The binder covered a helical surface of the target, a DUF47 family protein from Cryptobacteroides. This surface combined exposed nonpolar and aromatic side chains with polar amides and several acidic groups. The starting design was a 68-residue minibinder that met it with two helices and the loop between them.

Target sequence: MTILRHFRRVFSPRTHFQPIFSQQAAYIRQASAALLQMMKTDDITERKRLEKEVKMCEIQGDAMLTEFYEQLNDKFFSMLHSSDLQTVAMNIDNILDNINDSAKSVIRYMPQTIDGQLVELAEYICAEADALTLIVTGMDEMKKKFSDMTIQCDRITELEHAADETYEEYVGYIFQNETDAIELMKHKNIAEMLEATTDTAKTFSDHIRKLLLRYVVEK

Starting binder sequence: DREALKLHIEIGVKIARKGRPFVSPRIIRILEELLEEARAAGDPELDEVKREAEEALAKVREEMRRNQ

Predicted complex (target, then binder):
């Protein structure tokens, strides 16, 4: 039996890991939506409440990673140590961790204003979360969903490129227009964390592209 | 498979670093068993992940001793 056939078994109905990935994606969607609202509100009490919601999503995502780890270890007939399955789980969790870290930094730094470019970066993260959800939903049917999943991976790449451009333009803007060096650093650091989140999502989609190609090329 | 073992340990280390309530006696046992397997393999490419696992487990055990 080839490595590709073992990989198919790991992703087939017998493994049941797709529901775990879908639940991780659901927490990412909820966390990214809360993060976006943090960027839009001027109410500090509401911003702190939203940060707690992001933290709860991260806690729930941590529970899903623990469940994945236990199931991976417990499956003795149909489960092999699959580096690709483990990489998917880790990449998904890293996105949620980055969203949580971004939310924490907003509360920690307490910037006086939230510029529109920070809202734009959070919007890109939300769009990536939607694409991620569609990708993981299709993982049980990679042959059937190949085109749809590829479109979503391309979407994540486009969003990361847009985020990188927004970040670079924003840094230029604040260096030219922000006169308080401490506020400049707060805004730059928050923007950097938001852009890094989009890069982490691209790492996930790049790995998914490799899985799709490997699965389609059966040799 | 060395890459799968390495990643399995890395995920265990990630969970251990998150702390309680996500790290449990069962998770600690799983990670200890994988670390034992990595030690038996004698593969230099596993040295970094072995070190990280040892550090994470030591920290978790110390925290458990301090917390009743």
């Amino acid at each position: 039996m080839t490595i590709l056939r073992h990989f198919r078994r790991v992703f087939s109905p017998r493994t049941h890991f797709q529901p775990i990935f879908s639940q991780q994606a659901a927490y990412i969607r909820q966390a990214s939506a809360a993060l976006l609202q943090m960027m839009k509100t001027d109410d500090i009490t509401e911003r702190k409440r939203l940060e707690k919601e992001v933290k709860m999503c991260e806690i729930q995502g941590d529970a899903m990673l623990t469940e994945f780890y236990e199931q991976l270890n417990d499956k003795f007939f149909s489960m092999l140590h699959s580096s690709d399955l483990q990489t998917v789980a880790m990449n998904i969790d890293n996105i949620l961790d980055n969203i949580n870290d971004s939310a924490k930094s907003v509360i920690r730094y307490m910037p006086q204003t939230i510029d529109g470019q920070l809202v734009e970066l959070a919007e890109y993260i939300c769009a990536e979360a939607d694409a991620l959800t569609l990708i993981v939903t299709g993982m049980d049917e990679m042959k059937k969903k190949f085109s749809d999943m590829t479109i979503q991976c391309d979407r994540i790449t486009e969003l990361e490129h847009a985020a990188d451009e927004t970040y670079e333009e924003y840094v230029g803007y604040i260096f030219q227009n922000e006169t308080d060096a401490i506020e400049l650093m707060k805004h730059k650091n928050i923007a950097e964390m938001l852009e890094a989140t989009t890069d982490t999502a691209k790492t996930f989609s790049d790995h998914i592209r490799k899985l799709l190609l490997r699965y389609v090329v059966e040799k | 498979d060395r890459e799968a073992l390495k990643l399995h340990i890395e995920i265990g280390v990630k969970i251990a670093r998150k702390g309680r309530p996500f790290v449990s006696p069962r998770i600690i046992r799983i990670l200890e068993e994988l670390l034992e397997e990595a030690r038996a393999a004698g593969d230099p490419e596993l040295d970094e992940v072995k070190r990280e696992a040892e550090e994470a487990l030591a920290k978790v055990r110390e925290e458990m001793r301090r917390n009743q």

Leu65, Tyr69 and Met90 of the target formed a nonpolar patch, bordered by Asn73 and Gln86 in one direction and by the acidic Asp62, Asp93 and Asp97 in the other. All structures and changes in binding described here were computed, and none was measured. Each candidate was made from the best design so far, the incumbent, and compared with it. In what follows, residues numbered up to 34 belong to the binder and those from 58 upward to the target.

## Candidate 1: L5I+I30D

The predicted binding outlook for L5I+I30D was negative. Leu5, in the first helix, had made no lasting contact, whereas Ile30, in the second, had rested against the target's Tyr69 and Asn73. The edited binder could not be placed reliably. Putting a charge beside the aromatic ring may have been costly, although the two edits were not tested separately.

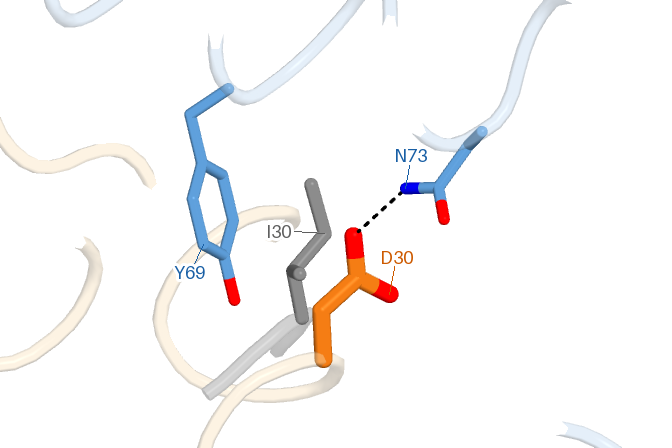
The I30D edit near Tyr69 and Asn73, with the old side chain in gray, the new one in orange and target residues in blue. In every panel, a dashed line is a polar contact in that particular model; the text goes by what most predictions agree on, which may be fewer bonds.

## Candidate 2: H8L

After H8L, the binder was predicted to hold the target far more loosely than the incumbent did. His8, in the first helix, had touched the target's Tyr69, Leu72 and Gln86, with main-chain hydrogen bonds to Tyr69 and Gln86. Leucine left the binding mode uncertain, suggesting that this partly polar site needed a side chain capable of hydrogen bonding.

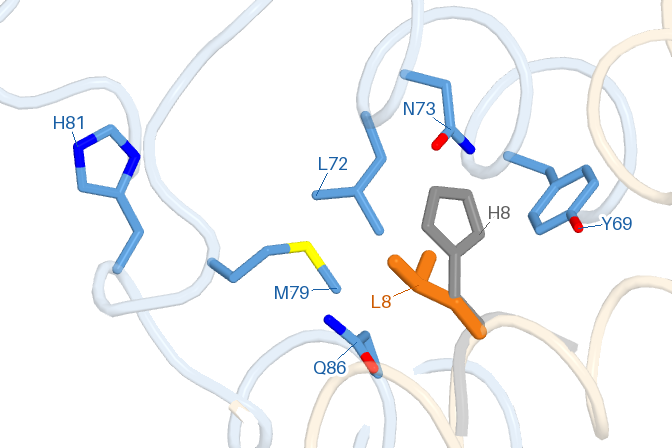
H8L with the target's Tyr69, Leu72, Asn73 and Gln86.

## Candidate 3: L7F

Once L7F was made, the modelled interaction was weakened. Leu7 had lain against the target's Ser83 and Gln86, and no dependable complex emerged with phenylalanine. The rigid ring was perhaps too bulky for this spot.

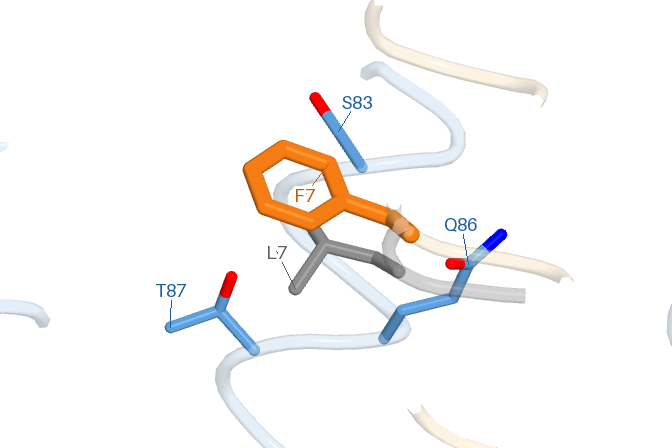
L7F beside the target's Ser83, Gln86 and Thr87.

## Candidate 4: E3K

For E3K, the computed outlook was neutral. Neither glutamate nor lysine engaged the target consistently from the start of the first helix, which probably explained why reversing the charge mattered so little.

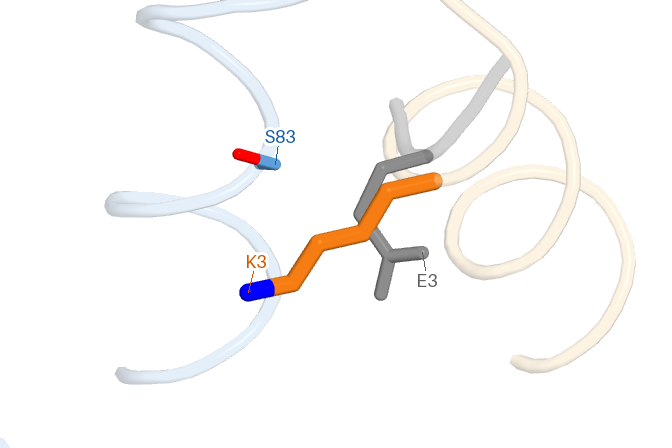
E3K near the target's Ser83.

## Candidate 5: E10M

With E10M, the binder was expected to grip about as tightly as the incumbent. Glu10 had only grazed the target's Met90, and methionine settled against it. The nonpolar pairing was chemically reasonable but brought no evident benefit, so the edit was not kept.

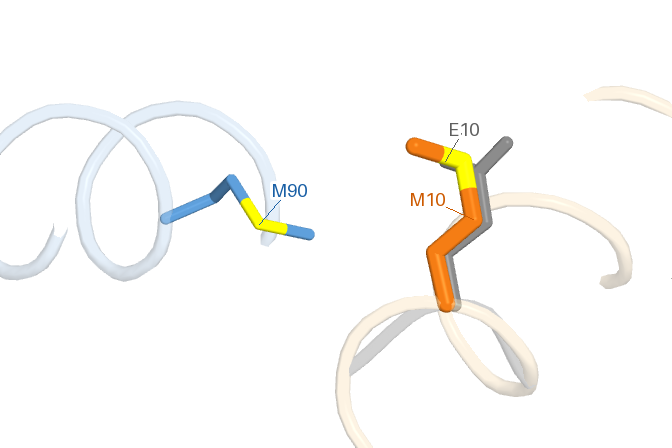
E10M beside the target's Met90.

## Candidate 6: L31K

Once L31K was introduced, the predicted interaction was severely undermined. Leu31, in the second helix, had merely brushed the target's Tyr69, yet lysine left the binder without a trustworthy placement. So faint a contact did not explain the loss, and the leucine may instead have helped hold the binder's helices together.

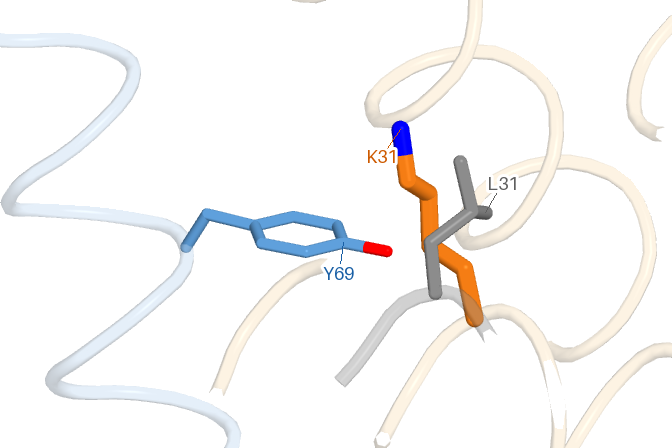
L31K near the target's Tyr69.

## Candidate 7: K18L

The binding outlook for K18L was computed to be neutral. Lys18, late in the first helix, had formed salt bridges with the target's Glu58, Asp62, Asp93 and Asp97, while leucine only leaned on Asp62. Nearby, Lys14 lost its hydrogen bond to Asn94, and Ile15 exchanged Leu65 for Thr66. The bridges from position 18 thus appeared dispensable, perhaps because exposed ion pairs gain little over hydration. Lysine was retained.

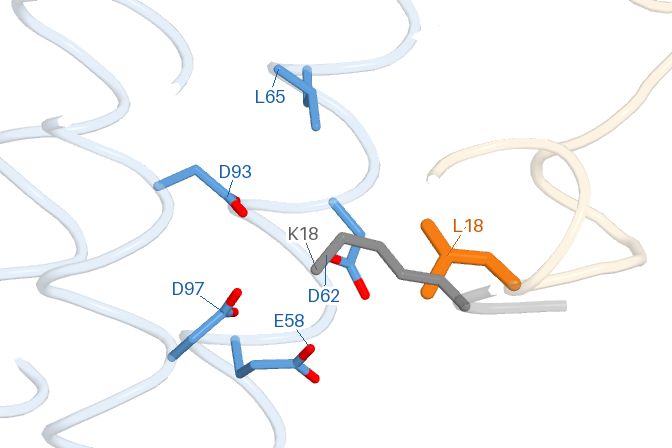
K18L among the target's Glu58, Asp62, Asp93 and Asp97.

## Candidate 8: A4D

After A4D, the modelled hold on the target was about the same as the incumbent's. The main chain of Ala4 had hydrogen bonded to the target's Gln86, whereas aspartate bonded to the side chain and backbone of Ser83. Phe22 also gained a main-chain bond to Thr66. The new polar contacts seemed only to offset what was given up, and the edit was set aside.

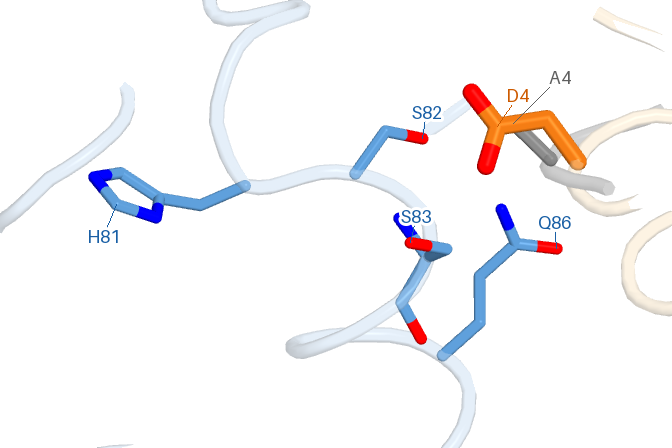
A4D with the target's Ser83 and Gln86.

## Candidate 9: H8R+I15L

Once H8R+I15L was made, the predicted interaction was preserved at the incumbent's level. Arg8 kept the main-chain bonds to the target's Tyr69 and Gln86 and added a hydrogen bond to Asn73, but no longer lay against Tyr69 or Leu72. Leu15 touched Thr66 as well as the Leu65 and Tyr69 that isoleucine had covered. Gains and losses may have cancelled, and neither edit was carried forward.

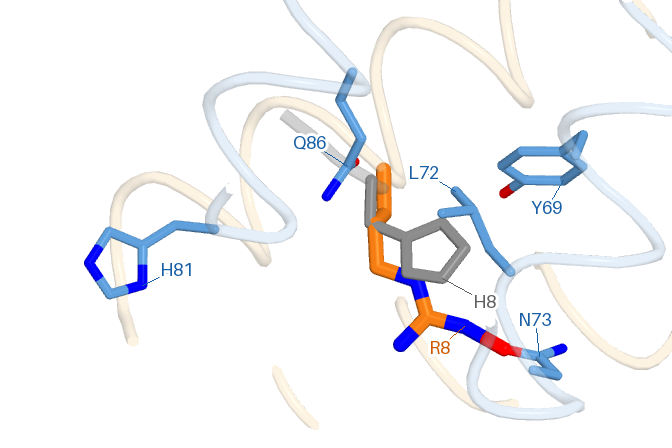
H8R with the target's Tyr69, Leu72, Asn73 and Gln86.

## Candidate 10: F22Y

F22Y had an unfavorable predicted outlook. From the binder's loop, Phe22 had covered the target's Ile59, Asp62 and Ala63, but the tyrosine variant found no well-defined position. The added hydroxyl may have been crowded, or stripped of water without finding a partner.

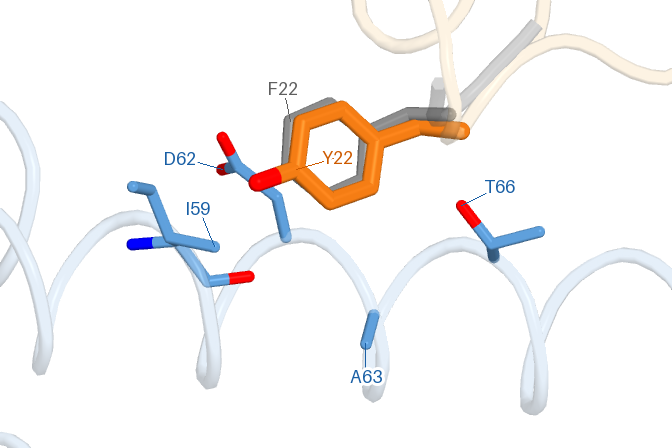
F22Y with the target's Ile59, Asp62, Ala63 and Thr66.

## Candidate 11: L34A

After L34A, the binder was predicted to hold the target more tightly, and this candidate became the incumbent. Leu34, in the second helix, had made only glancing contact with the target's Tyr69, and alanine made no steady contact. Meanwhile His8 gained a hydrogen bond to Gln86 and left Leu72. The benefit was probably indirect, with the smaller residue allowing its neighbors to settle differently.

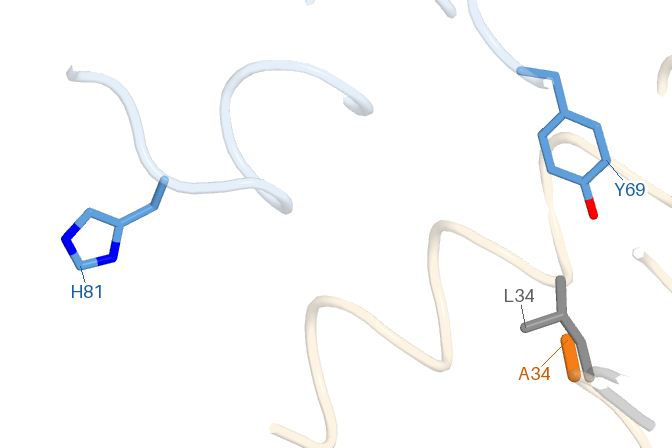
L34A near the target's Tyr69 and His81.

## Candidate 12: H8N

Once H8N was added, the computed interaction was greatly strengthened, and the edit joined L34A in the incumbent. Asn8 gave up the histidine's bonds to the target's Gln86, stayed against Tyr69, and hydrogen bonded to both Tyr69 and Asn73. Arginine had also reached Asn73, in another background and without a net gain, so that bond alone was an unlikely explanation. The compact amide probably suited the geometry of the site as well as its polarity.

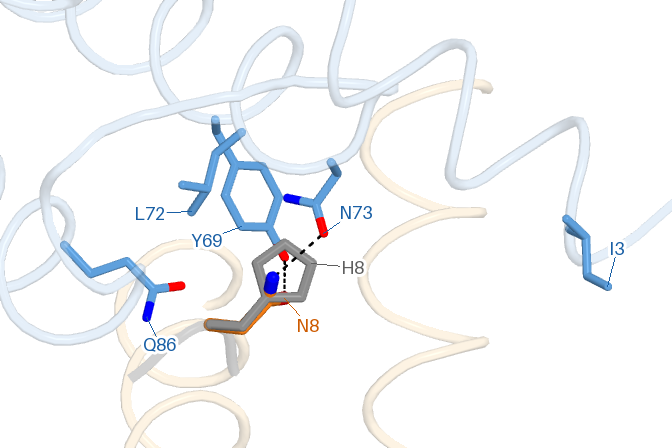
H8N with the target's Tyr69, Asn73 and Gln86.

## Candidate 13: N8H+I15L

The predicted outlook for N8H+I15L was strongly negative. The restored histidine returned to the target's Gln86 and lost the link to Asn73, while Leu15 again extended to Thr66. Histidine alone had already been much inferior to asparagine, so the reversal could account for the decline, and Leu15 did not rescue it.

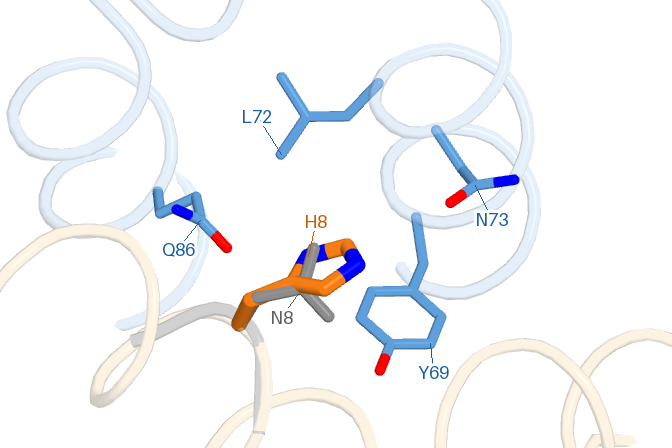
N8H with the target's Tyr69, Asn73 and Gln86.

## Candidate 14: I11W

With I11W, the binder was expected to hold on far more loosely than the incumbent. Ile11 had sat at the center of the interface, among the target's Leu65, Tyr69, Gln86 and Met90. Tryptophan gave no credible arrangement of the complex, most likely because its indole overfilled a space that isoleucine already fitted.

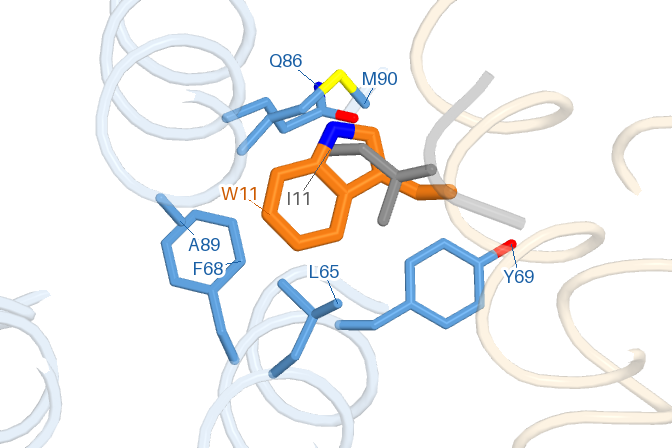
I11W among the target's Leu65, Tyr69, Gln86 and Met90.

## Candidate 15: A4Y

Once A4Y was made, the modelled interaction was undermined. Tyrosine kept the alanine's main-chain bond to the target's Gln86 and spread across Leu72, Met79, Ser82 and Gln86, while Glu3 came to touch Ser83. However, Asn8 lost a hydrogen bond to Tyr69. The larger footprint may have come at the cost of disturbing this more valuable site.

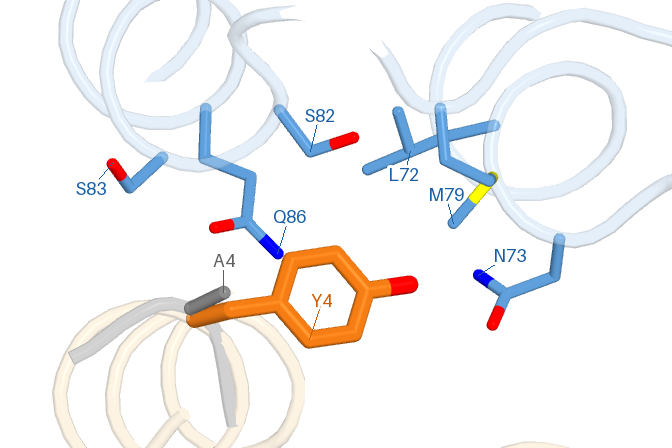
A4Y with the target's Leu72, Met79, Ser82 and Gln86.

## Candidate 16: I27V+R29E

For I27V+R29E, the computed outlook was positive, and both edits entered the incumbent. In the second helix, Ile27 had touched the target's Thr66, Tyr69 and Glu70, whereas valine touched only Tyr69. Position 29 stayed clear of the target before and after. In the loop, Ser24 gained a hydrogen bond to Glu70 and the main chain of Phe22 bonded to Thr66, although Arg26 lost its salt bridge to Glu70. A smaller residue at 27 may have let the loop approach, but neither edit could be credited alone.

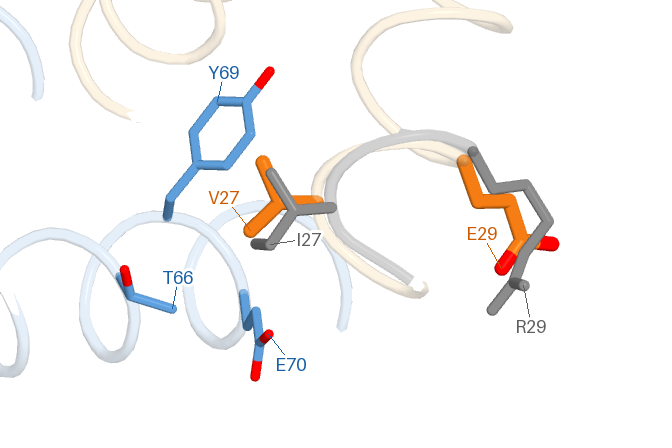
I27V+R29E with the target's Thr66, Tyr69 and Glu70.

## Candidate 17: K14W

After K14W, the predicted hold was far looser than the incumbent's. Lys14, in the first helix, had lain along the target's Leu65 and Asp93, formed salt bridges with Asp93 and Asp97, and hydrogen bonded to Asn94. Tryptophan bonded to Asp93 and extended to Tyr69, Ala89 and Met90, but lost the salt bridges and the Asn94 bond. Added nonpolar contact apparently could not replace a flexible cation here, and bulk may also have contributed.

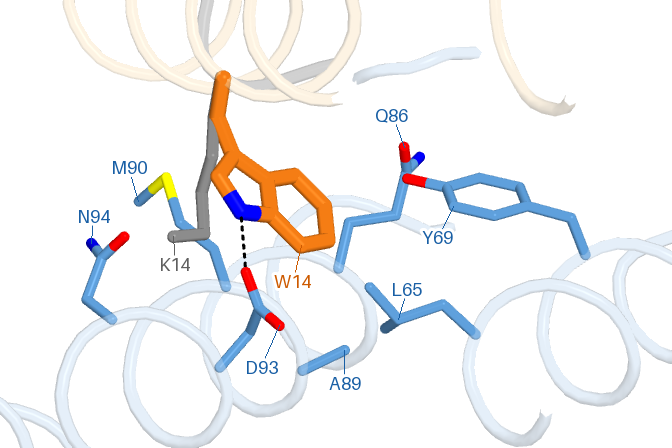
K14W, with the old binder overlaid on the new pose, among the target's Leu65, Tyr69, Met90, Asp93 and Asn94.

## Candidate 18: L7H+I30V

Once L7H+I30V was made, the computed interaction was greatly weakened. His7 replaced the leucine's nonpolar contact with the target's Ser83 by a hydrogen bond and stayed against Gln86. Val30 kept Tyr69 and Asn73 but lost Glu70. Elsewhere, Lys14 shifted away from Leu65 toward Met90, and Phe22 lost Ile59. These distant changes suggested that the whole binder had moved slightly, though the responsible edit could not be identified.

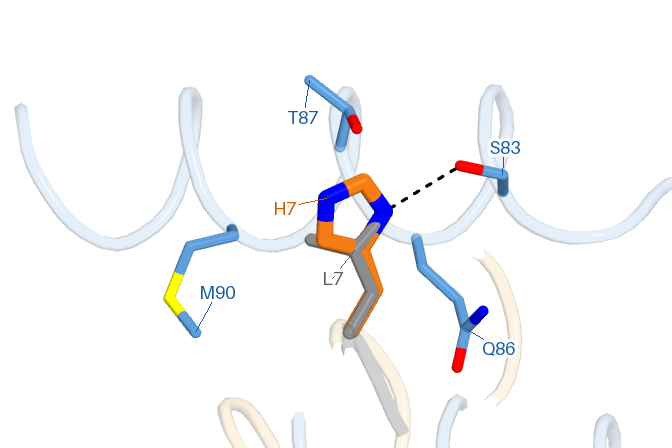
L7H beside the target's Ser83, Gln86, Thr87 and Met90.

## The final design and the target's preferences

The best design overall was candidate 16, which carried H8N+I27V+R29E+L34A. It had a confidently modelled interface and was predicted to bind far better than the starting design.

Final binder sequence: DREALKLNIEIGVKIARKGRPFVSPRVIEILEEALEEARAAGDPELDEVKREAEEALAKVREEMRRNQ

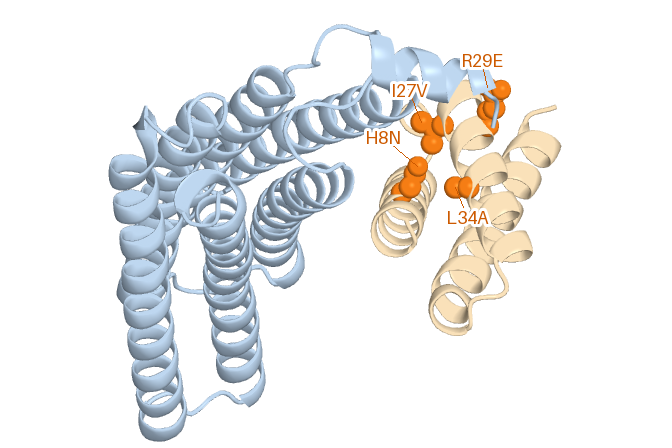
The final complex, with the target in pale blue, the binder in pale orange and the side chains that differ from the start as orange spheres.

The predictions favored a binder whose first helix laid moderately sized aliphatic residues on the target: Ile11 and Ile15 over Leu65 and Tyr69, and Leu7 against Ser83 and Gln86. Position 8 was best served by a small amide bonding to Tyr69 and Asn73. Position 14 favored lysine facing Asp93 and Asp97, whereas the charge at 18 was optional. In the loop, phenylalanine at 22 suited the patch around Ile59 and Ala63. The second helix did best with Val27 and Ile30 against Tyr69, alongside Leu31 and a small residue at 34, although the evidence for 27 and 30 came only from paired edits.

The predictions argued against aromatic bulk at positions 4, 7, 11 and 14, leucine at 8, a ring hydroxyl at 22, and a charge at 31 or possibly 30. On this surface, they favored close fit and well-placed polar groups over a larger area of contact.